Designing a nanobody against a Pseudomonas thioredoxin family protein

The target is a thioredoxin family protein from Pseudomonas, and the sequence used here may be just one domain of it. The site spans a helical stretch, the region around an exposed tryptophan, and a loop near the C terminus.

Target sequence: MPEMTILEDVQAARQQLQPVPRPRPCVVLLHVEHCPPCKQLHPEVERVARVTPDVDFFSFQAEGQDALCEELGVVGFPAQVFTDCQGNQNAVVGTNWTRINSALDKLLPEHLRLKPRSP

Starting nanobody (VHH): QVQLQESGGGLVQAGGSLRLSCAVSGSIFDILFMDWYRQAPGKQRELVASLYNERLTDYADSVKGRFTITRDNAKNTVYLQMNSLKPEDTAVYYCHALVLYDEDDERTYDYWGQGTQVTVSS

In silico complex, binder last:
Amino acid sequence: MPEMTILEDVQAARQQLQPVPRPRPCVVLLHVEHCPPCKQLHPEVERVARVTPDVDFFSFQAEGQDALCEELGVVGFPAQVFTDCQGNQNAVVGTNWTRINSALDKLLPEHLRLKPRSP
Amino acid sequence: QVQLQESGGGLVQAGGSLRLSCAVSGSIFDILFMDWYRQAPGKQRELVASLYNERLTDYADSVKGRFTITRDNAKNTVYLQMNSLKPEDTAVYYCHALVLYDEDDERTYDYWGQGTQVTVSS
């Protein structure tokens, strides 16, 4: 079963976060220590990764990575950066699953799309 | 006030089939995960099947190909179709839901059913 790949350094993270076309969409979960919402969200995203094999999931501990976060417009943690096959990126900060599901749904082909929440 | 009610357990011979149901009652905004867990005597509770939202599924290796989780959104009910049952599948099966009460929720809430016994005789 697929699971999240841990990105071990900032260069690996930057490589996955490049806004360029790719064969598979990806999600990079940015987290830090001393972050109760990160600890809440991380296992929930791991569960999603296991059921979403068409999307590559990564995690990166972004402690001390202010430059990277500023480039991405990430102003808090946890954050997830969603990159589609065309290189379009969207970041969701926090633990709101309505926003997370909306962003994930845009990465999936129409036949795998999650149920959208009601308008 | 969310409640989960399992049904469909019972005694069945090896090779047989059962269909478990889990009805979710109470006022919620959405269901993030619907799961089936099981616990055999003297063992830890283990995840058997998961359904993310309405479509994406995962299964324990020991049941893959034999069990299917599905959801009926109109009835707010999840099912576990269990085929080719083995004595090793004997356990109490628990329904679990991870829910959102509000569109703006920053956290999830989990609820468990009371369990239904499945016994597979050889």
């Amino acid at each position: 079963m697929p699971e999240m790949t841990i990105l071990e350094d900032v260069q690996a993270a930057r490589q996955q976060l490049q806004p360029v076309p790719r064969p598979r969409p990806c999600v990079v979960l940015l987290h830090v220590e001393h972050c109760p919402p990160c600890k809440q969200l991380h296992p929930e995203v791991e569960r999603v990764a296991r059921v979403t094999p068409d999307v590559d999931f990564f995690s990166f501990q972004a402690e001390g990575q202010d430059a990277l976060c500023e480039e991405l417009g990430v102003v808090g943690f946890p954050a997830q950066v969603f990159t589609d096959c065309q290189g379009n990126q969207n970041a969701v900060v926090g633990t709101n699953w309505t926003r997370i599901n909306s962003a994930l749904d845009k990465l999936l082909p129409e036949h795998l799309r999650l149920k959208p929440r009601s308008p | 006030q969310v409640q989960l009610q399992e049904s469909g357990g019972g005694l069945v011979q090896a090779g047989g089939s059962l269909r478990l149901s889990c009805a979710v009652s109470g006022s919620i905004f959405d269901i993030l995960f619907m799961d089936w867990y099981r616990q055999a005597p003297g063992k830890q509770r283990e995840l058997v099947a998961s359904l993310y939202n309405e479509r994406l599924t995962d299964y324990a290796d020991s049941v893959k190909g034999r069990f299917t989780i599905t959801r009926d959104n109109a009835k707010n009910t999840v099912y576990l179709q269990m085929n080719s049952l083995k004595p090793e599948d004997t356990a109490v099966y628990y329904c679990h839901a991870l829910v959102l009460y509000d569109e703006d929720d920053e956290r999830t809430y989990d609820y468990w059913g009371q369990g239904t016994q499945v016994t597979v005789s050889s």

Numbering runs sequentially along each chain and follows no antibody scheme. All structures and binding changes here are computed, and none has been checked by measurement.

At the start, the nanobody's CDR1 meets target R47, V48 and W97. CDR2 reaches across target V51 and L104 to the loop around L114, while CDR3 lies along target Q40, E44 and T95 to T98. Each variant is compared with the reference, the best design so far.

1. What do F29Y in CDR1 and E106V in CDR3 do? They are predicted to weaken binding. Position 29 only grazes target T98 with either ring. Binder E106 hydrogen bonds to target Q40 and T95 through its backbone, and to T95 through its side chain, whereas valine hardly reaches them. Losing these bonds probably outweighs the new packing of binder L98 on target E44.

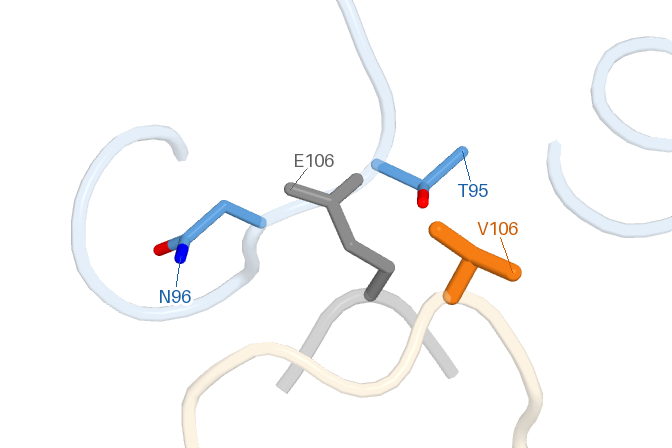
E106V beside target T95 and N96, with the old side chain gray, the new one orange and target residues blue. Each close-up shows one of several predicted models, with close polar atoms joined by dashes; a bond that most other predictions lack is treated as absent in the text.

2. How does the nanobody respond to R55H in CDR2 and D102S in CDR3? It becomes a better predicted binder, and this variant is the new reference. The contacts do not readily explain why. Histidine gives up arginine's hydrogen bonds to the backbone of target H111 and R113, and position 102 has no lasting contact before or after. Binder D105 does gain a backbone hydrogen bond to target N96.

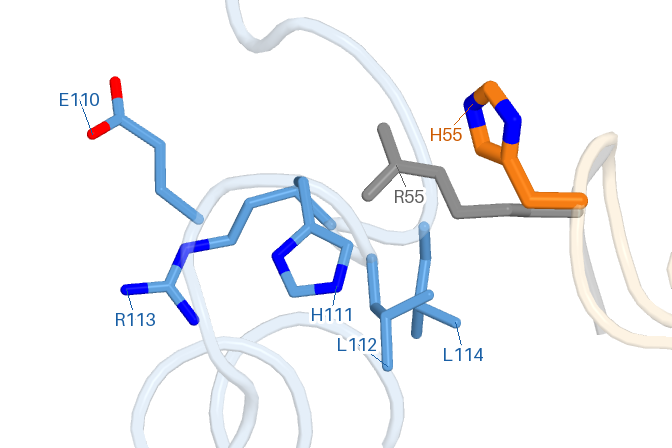
R55H alongside target residues E110 to L114.

3. What about N53Q and D58Y, both in CDR2? Predicted binding is essentially unchanged, so the reference stays. Glutamine rests on target L114 as asparagine does. Binder D58, which pairs with target R50 in the reference, trades that salt bridge for tyrosine packing on target M1 and R50. Binder H55 also gains hydrogen bonds to the target backbone, so gains and losses may cancel.

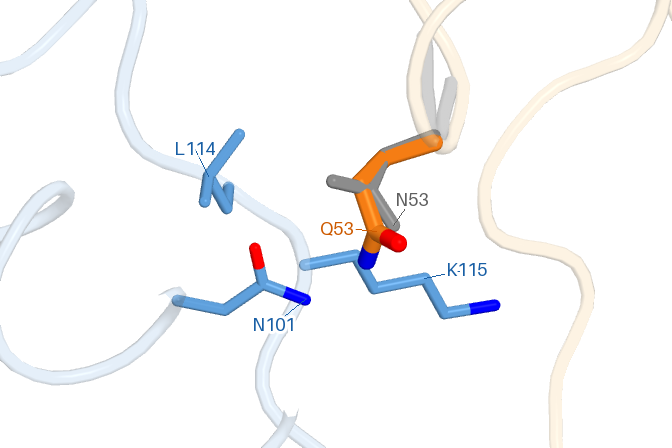
N53Q with target N101, L114 and K115.

4. What follows from D35Y in CDR1 and T57V in CDR2? The modelled interaction gets far weaker, and no reliable bound arrangement emerges. Binder D35 forms a salt bridge with target R47 that a bulky, neutral tyrosine cannot make. Binder T57 only brushes target V51, making the lost charge pair the likelier cause.

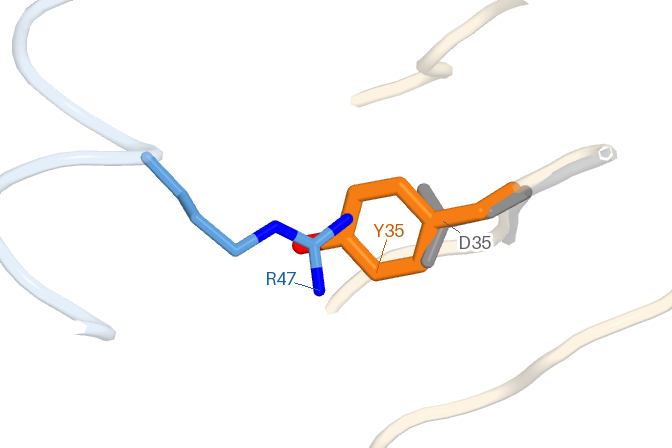
D35Y near target R47, with the variant laid onto the reference pose.

5. How do H55Y and L56I in CDR2 fare? This variant is a poorer predicted binder. Tyrosine settles against target L112, but position 56, which packs on target V51 and L112 as leucine, keeps only V51 as isoleucine. Branching nearer the backbone may shorten its reach. New contacts from binder D58 to target V51 and binder E106 to target T95 do not make up the difference.

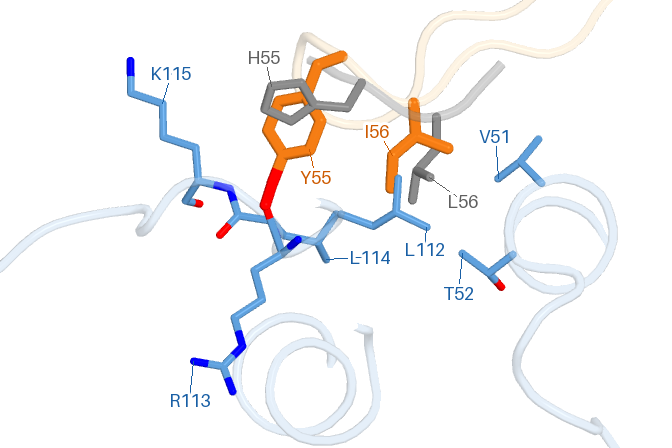
L56I and H55Y with target V51, T52 and L112 to K115.

6. What happens with F33P in CDR1 and D58I in CDR2? They are predicted to weaken binding sharply, leaving the placement of the nanobody uncertain. Binder F33 covers target R47, V48 and V51, while proline offers much less surface and constrains the backbone. The salt bridge from binder D58 to target R50 goes too, but variant 3 tolerates that loss, which points toward the missing ring.

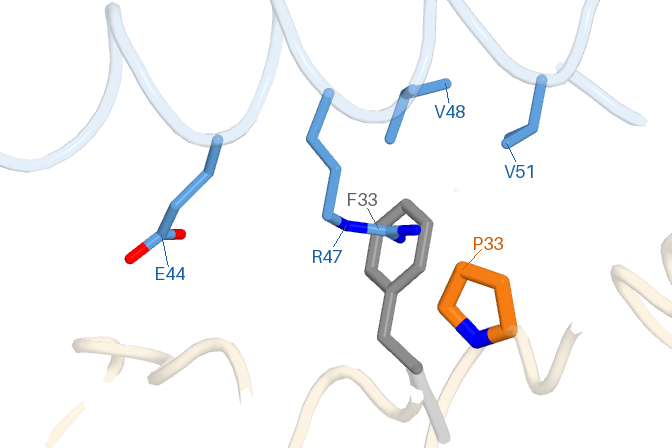
F33P facing target E44, R47, V48 and V51.

7. Where do L32Q and D35V, both in CDR1, take the design? The result is a far poorer predicted binder with no dependable pose. Glutamine puts a polar group where leucine lies on target W97, and valine removes the charge that pairs with target R47. Either could matter, though the similar result in variant 4 supports a role for binder D35.

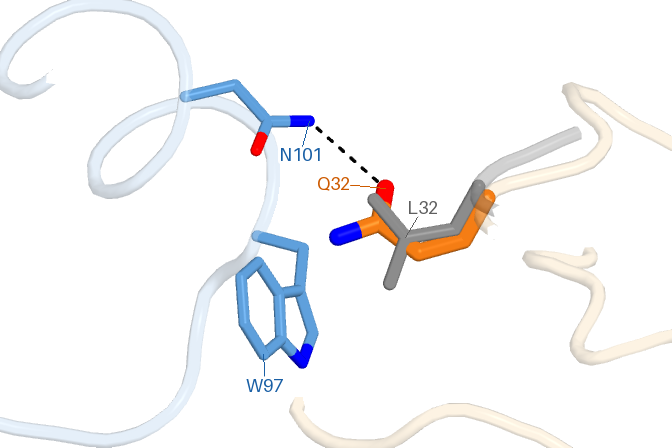
L32Q next to target W97 and N101.

8. What is the effect of Y52G in CDR2 with T108I in CDR3? The modelled interaction weakens greatly, and the complex cannot be placed with confidence. Binder Y52 sits among target V48, V51, L104 and L114 and hydrogen bonds to N101, so glycine presumably leaves a large gap. Isoleucine also lacks the hydroxyl that binder T108 offers to target E44.

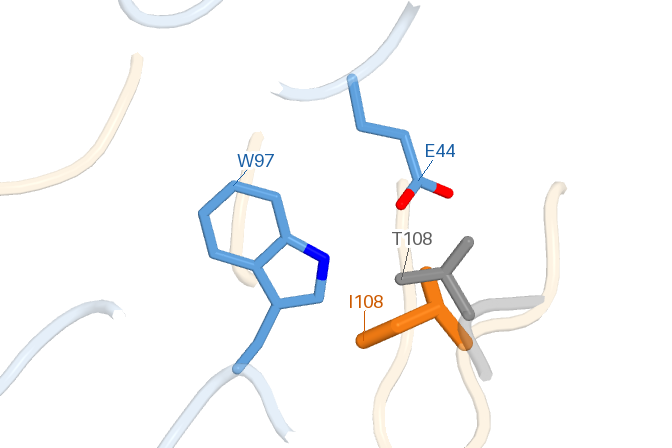
T108I near target E44 and W97, with the variant superimposed on the reference pose.

9. And D30R in CDR1 with Y52F in CDR2? The pair is predicted to strengthen binding and is carried into the reference. Arginine reaches target L114, where aspartate has no steady partner. Phenylalanine keeps target V48, V51 and L104 and exchanges L114 for W97. It cannot hydrogen bond to target N101, but binder N53 takes over that role. A nonpolar ring plausibly suits this greasy patch, though either substitution could supply the gain.

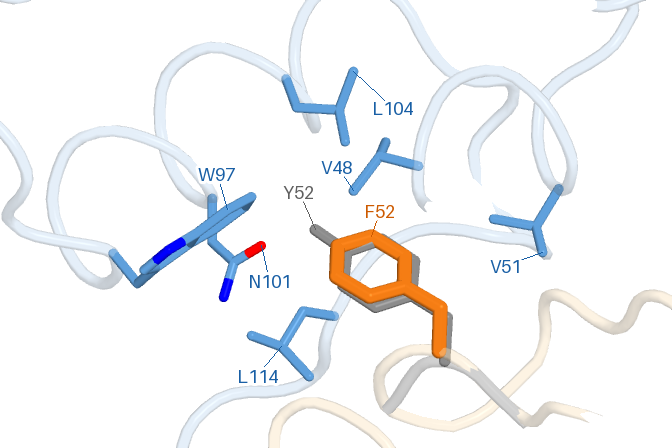
Y52F among target V48, V51, W97, N101, L104 and L114.

10. What comes of N53I in CDR2 and E103L in CDR3? Predicted binding is much weaker, with no convincing pose. Isoleucine cannot keep the hydrogen bond from binder N53 to target N101. Binder E103 packs on target T98 and bonds through its backbone to N96 and T98. Leucine could make those bonds in principle, but might alter how the loop sits.

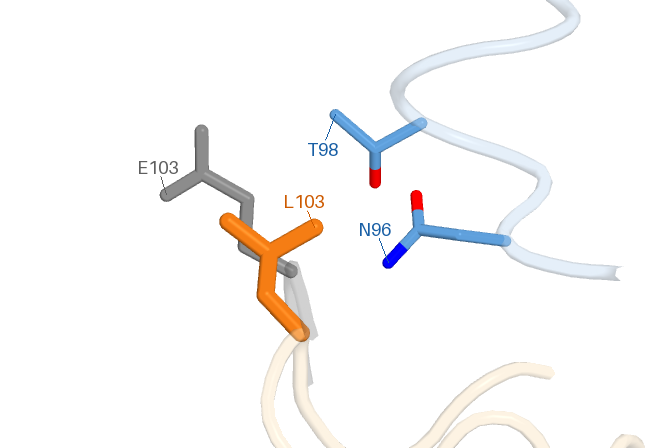
E103L by target N96 and T98, with the variant overlaid on the reference pose.

11. What changes with F29L in CDR1 and T57V in CDR2? The modelled interaction gets weaker. In the current reference, binder F29 packs on target R117 and makes a backbone hydrogen bond to it, whereas leucine merely skims target T98. Position 57 remains at the edge of target V51, so the loss more likely comes from position 29.

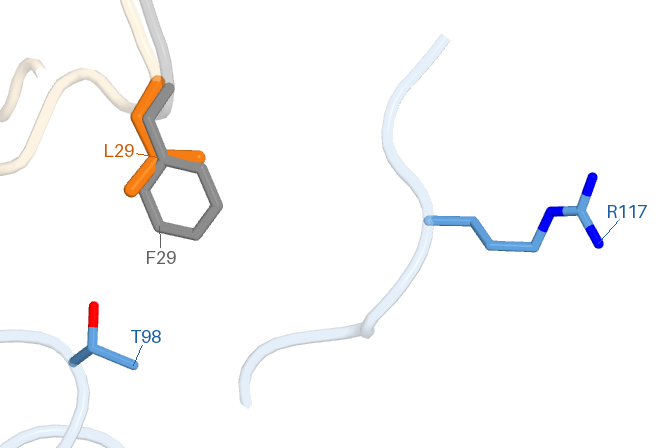
F29L with target T98 and R117.

12. How do D58L in CDR2 and E106D in CDR3 compare? They give a better predicted binder, which becomes the reference. By now binder D58 is only in glancing contact with target R50 and V51. Leucine packs on V51, and binder F33 gains contact there too, probably extending the hydrophobic interface. The shorter aspartate at 106 preserves both the charge and the backbone hydrogen bonds to target Q40 and T95.

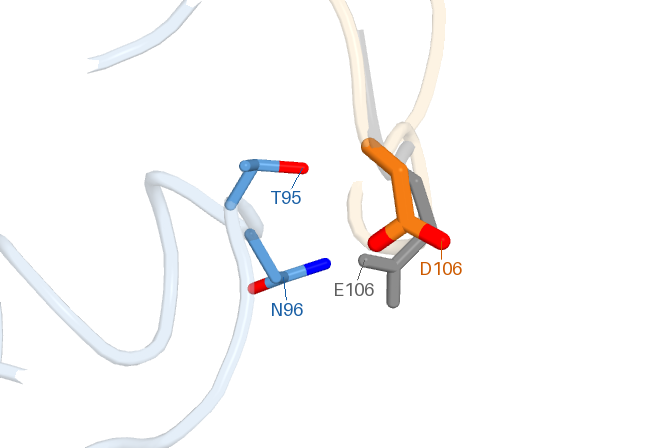
E106D beside target T95 and N96.

13. What do R30N in CDR1 and H55R in CDR2 bring? They are predicted to weaken binding. Asparagine loses the packing of binder R30 on target L114. Arginine at 55 hydrogen bonds to the backbone of target H111, L112 and R113, but also puts a positive charge near target K115. Repulsion may offset those bonds, which would fit variant 2, although neither variant changes position 55 alone.

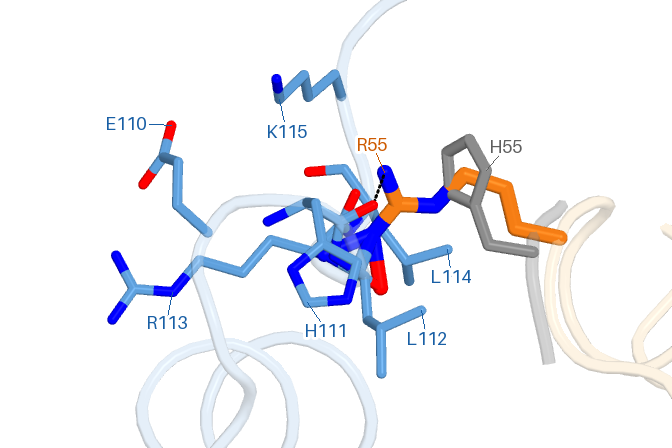
H55R along target residues E110 to K115.

14. What is the result of F52R in CDR2 with L98F in CDR3? This is a much poorer predicted binder, with no trustworthy pose. Arginine brings a charge to the spot where binder F52 meets target V48, V51, W97 and L104, and burying it is probably costly. Binder L98 has little contact with target E44 and R47, though a larger ring there could add crowding.

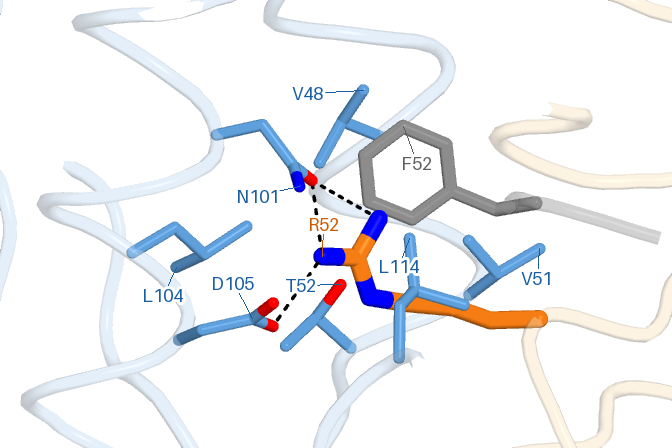
F52R with target V48, V51, T52, N101, L104, D105 and L114.

15. How does the design respond to N53H in CDR2 and E103S in CDR3? The modelled interaction gets far weaker. Histidine packs on target N101 and L114 but loses the hydrogen bond to N101, while serine keeps the backbone bonds to target N96 and T98 but loses the packing on T98. Binder T108 gains target W97, yet binder S50, F52 and L56 lose contact with target R47, W97 and T52, respectively. That spread suggests CDR2 has shifted.

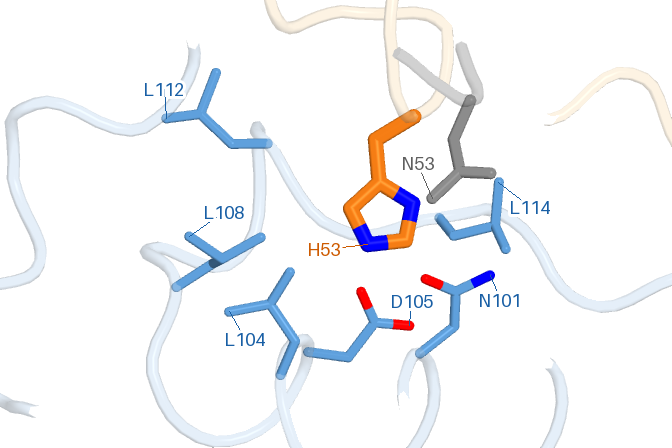
N53H with target N101, L104, D105, L108, L112 and L114.

16. What happens with L32I in CDR1 and F52Y in CDR2? Together they are predicted to weaken binding greatly. Isoleucine still touches target W97, and tyrosine regains its hydrogen bond to target N101. However, binder positions 52 and 100 both lose W97, while binder R30 and L56 lose target L114 and T52, despite new contacts from binder H55. Earlier references accommodate tyrosine, so the large drop may reflect L32I or the combination disturbing the packing around W97.

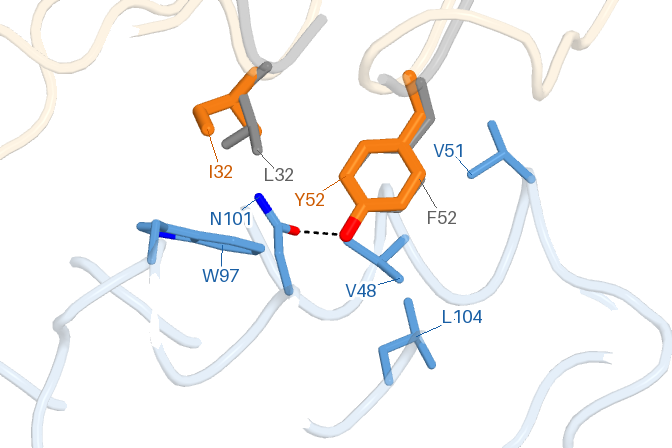
F52Y and L32I with target V48, V51, W97, N101 and L104.

17. What about F52P in CDR2 with E103D in CDR3? The variant is a far poorer predicted binder whose position on the target is unresolved. Proline is unlikely to fill the space that binder F52 occupies among target V48, V51, W97 and L104, and may distort CDR2. Aspartate keeps the charge at 103 but has less reach toward target T98.

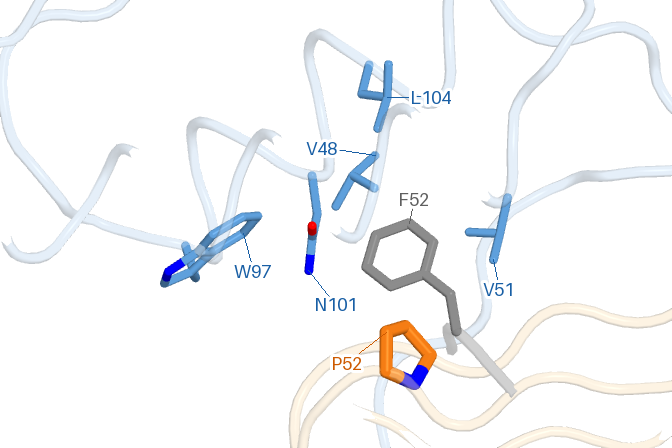
F52P facing target V48, V51, W97, N101 and L104.

The best design overall is variant 12, which carries D30R, Y52F, R55H, D58L, D102S and E106D. It is a far better predicted binder than the starting nanobody, and its interface is modelled with confidence.

Final sequence: QVQLQESGGGLVQAGGSLRLSCAVSGSIFRILFMDWYRQAPGKQRELVASLFNEHLTLYADSVKGRFTITRDNAKNTVYLQMNSLKPEDTAVYYCHALVLYSEDDDRTYDYWGQGTQVTVSS

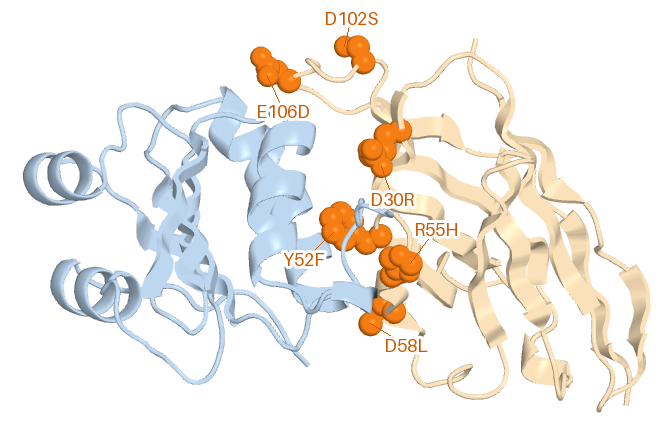
The whole final complex, with the target pale blue, the binder pale orange and side chains that differ from the start as orange spheres.

So what does this target want? Substitutions come in pairs here, so preferences at single positions remain inferences. The predictions favor a hydrophobic center, with aromatic rings at binder positions 33 and 52 over target V48 and V51. They favor leucines at binder 32 and 100 against target W97, and at 56 and 58 against target V51.

Around that center, the predictions favor well-matched polar groups: binder D35 and S50 for target R47, binder N53 for target N101, and binder T108 for target E44. Binder E103 and an acidic residue at 106 accompany the backbone hydrogen bonds from CDR3 to target Q40, T95, N96 and T98. Near the target's C terminus, the preferred combination is binder F29, R30 and H55.

The changes to avoid, by these predictions, are removing the charge at binder 35, putting proline at 33, and putting glycine, proline or arginine at 52. Even swapping leucine for isoleucine at binder 32 or 56 deserves caution, as does adding hydrogen bonds at the price of a nearby like charge or lost packing on target W97.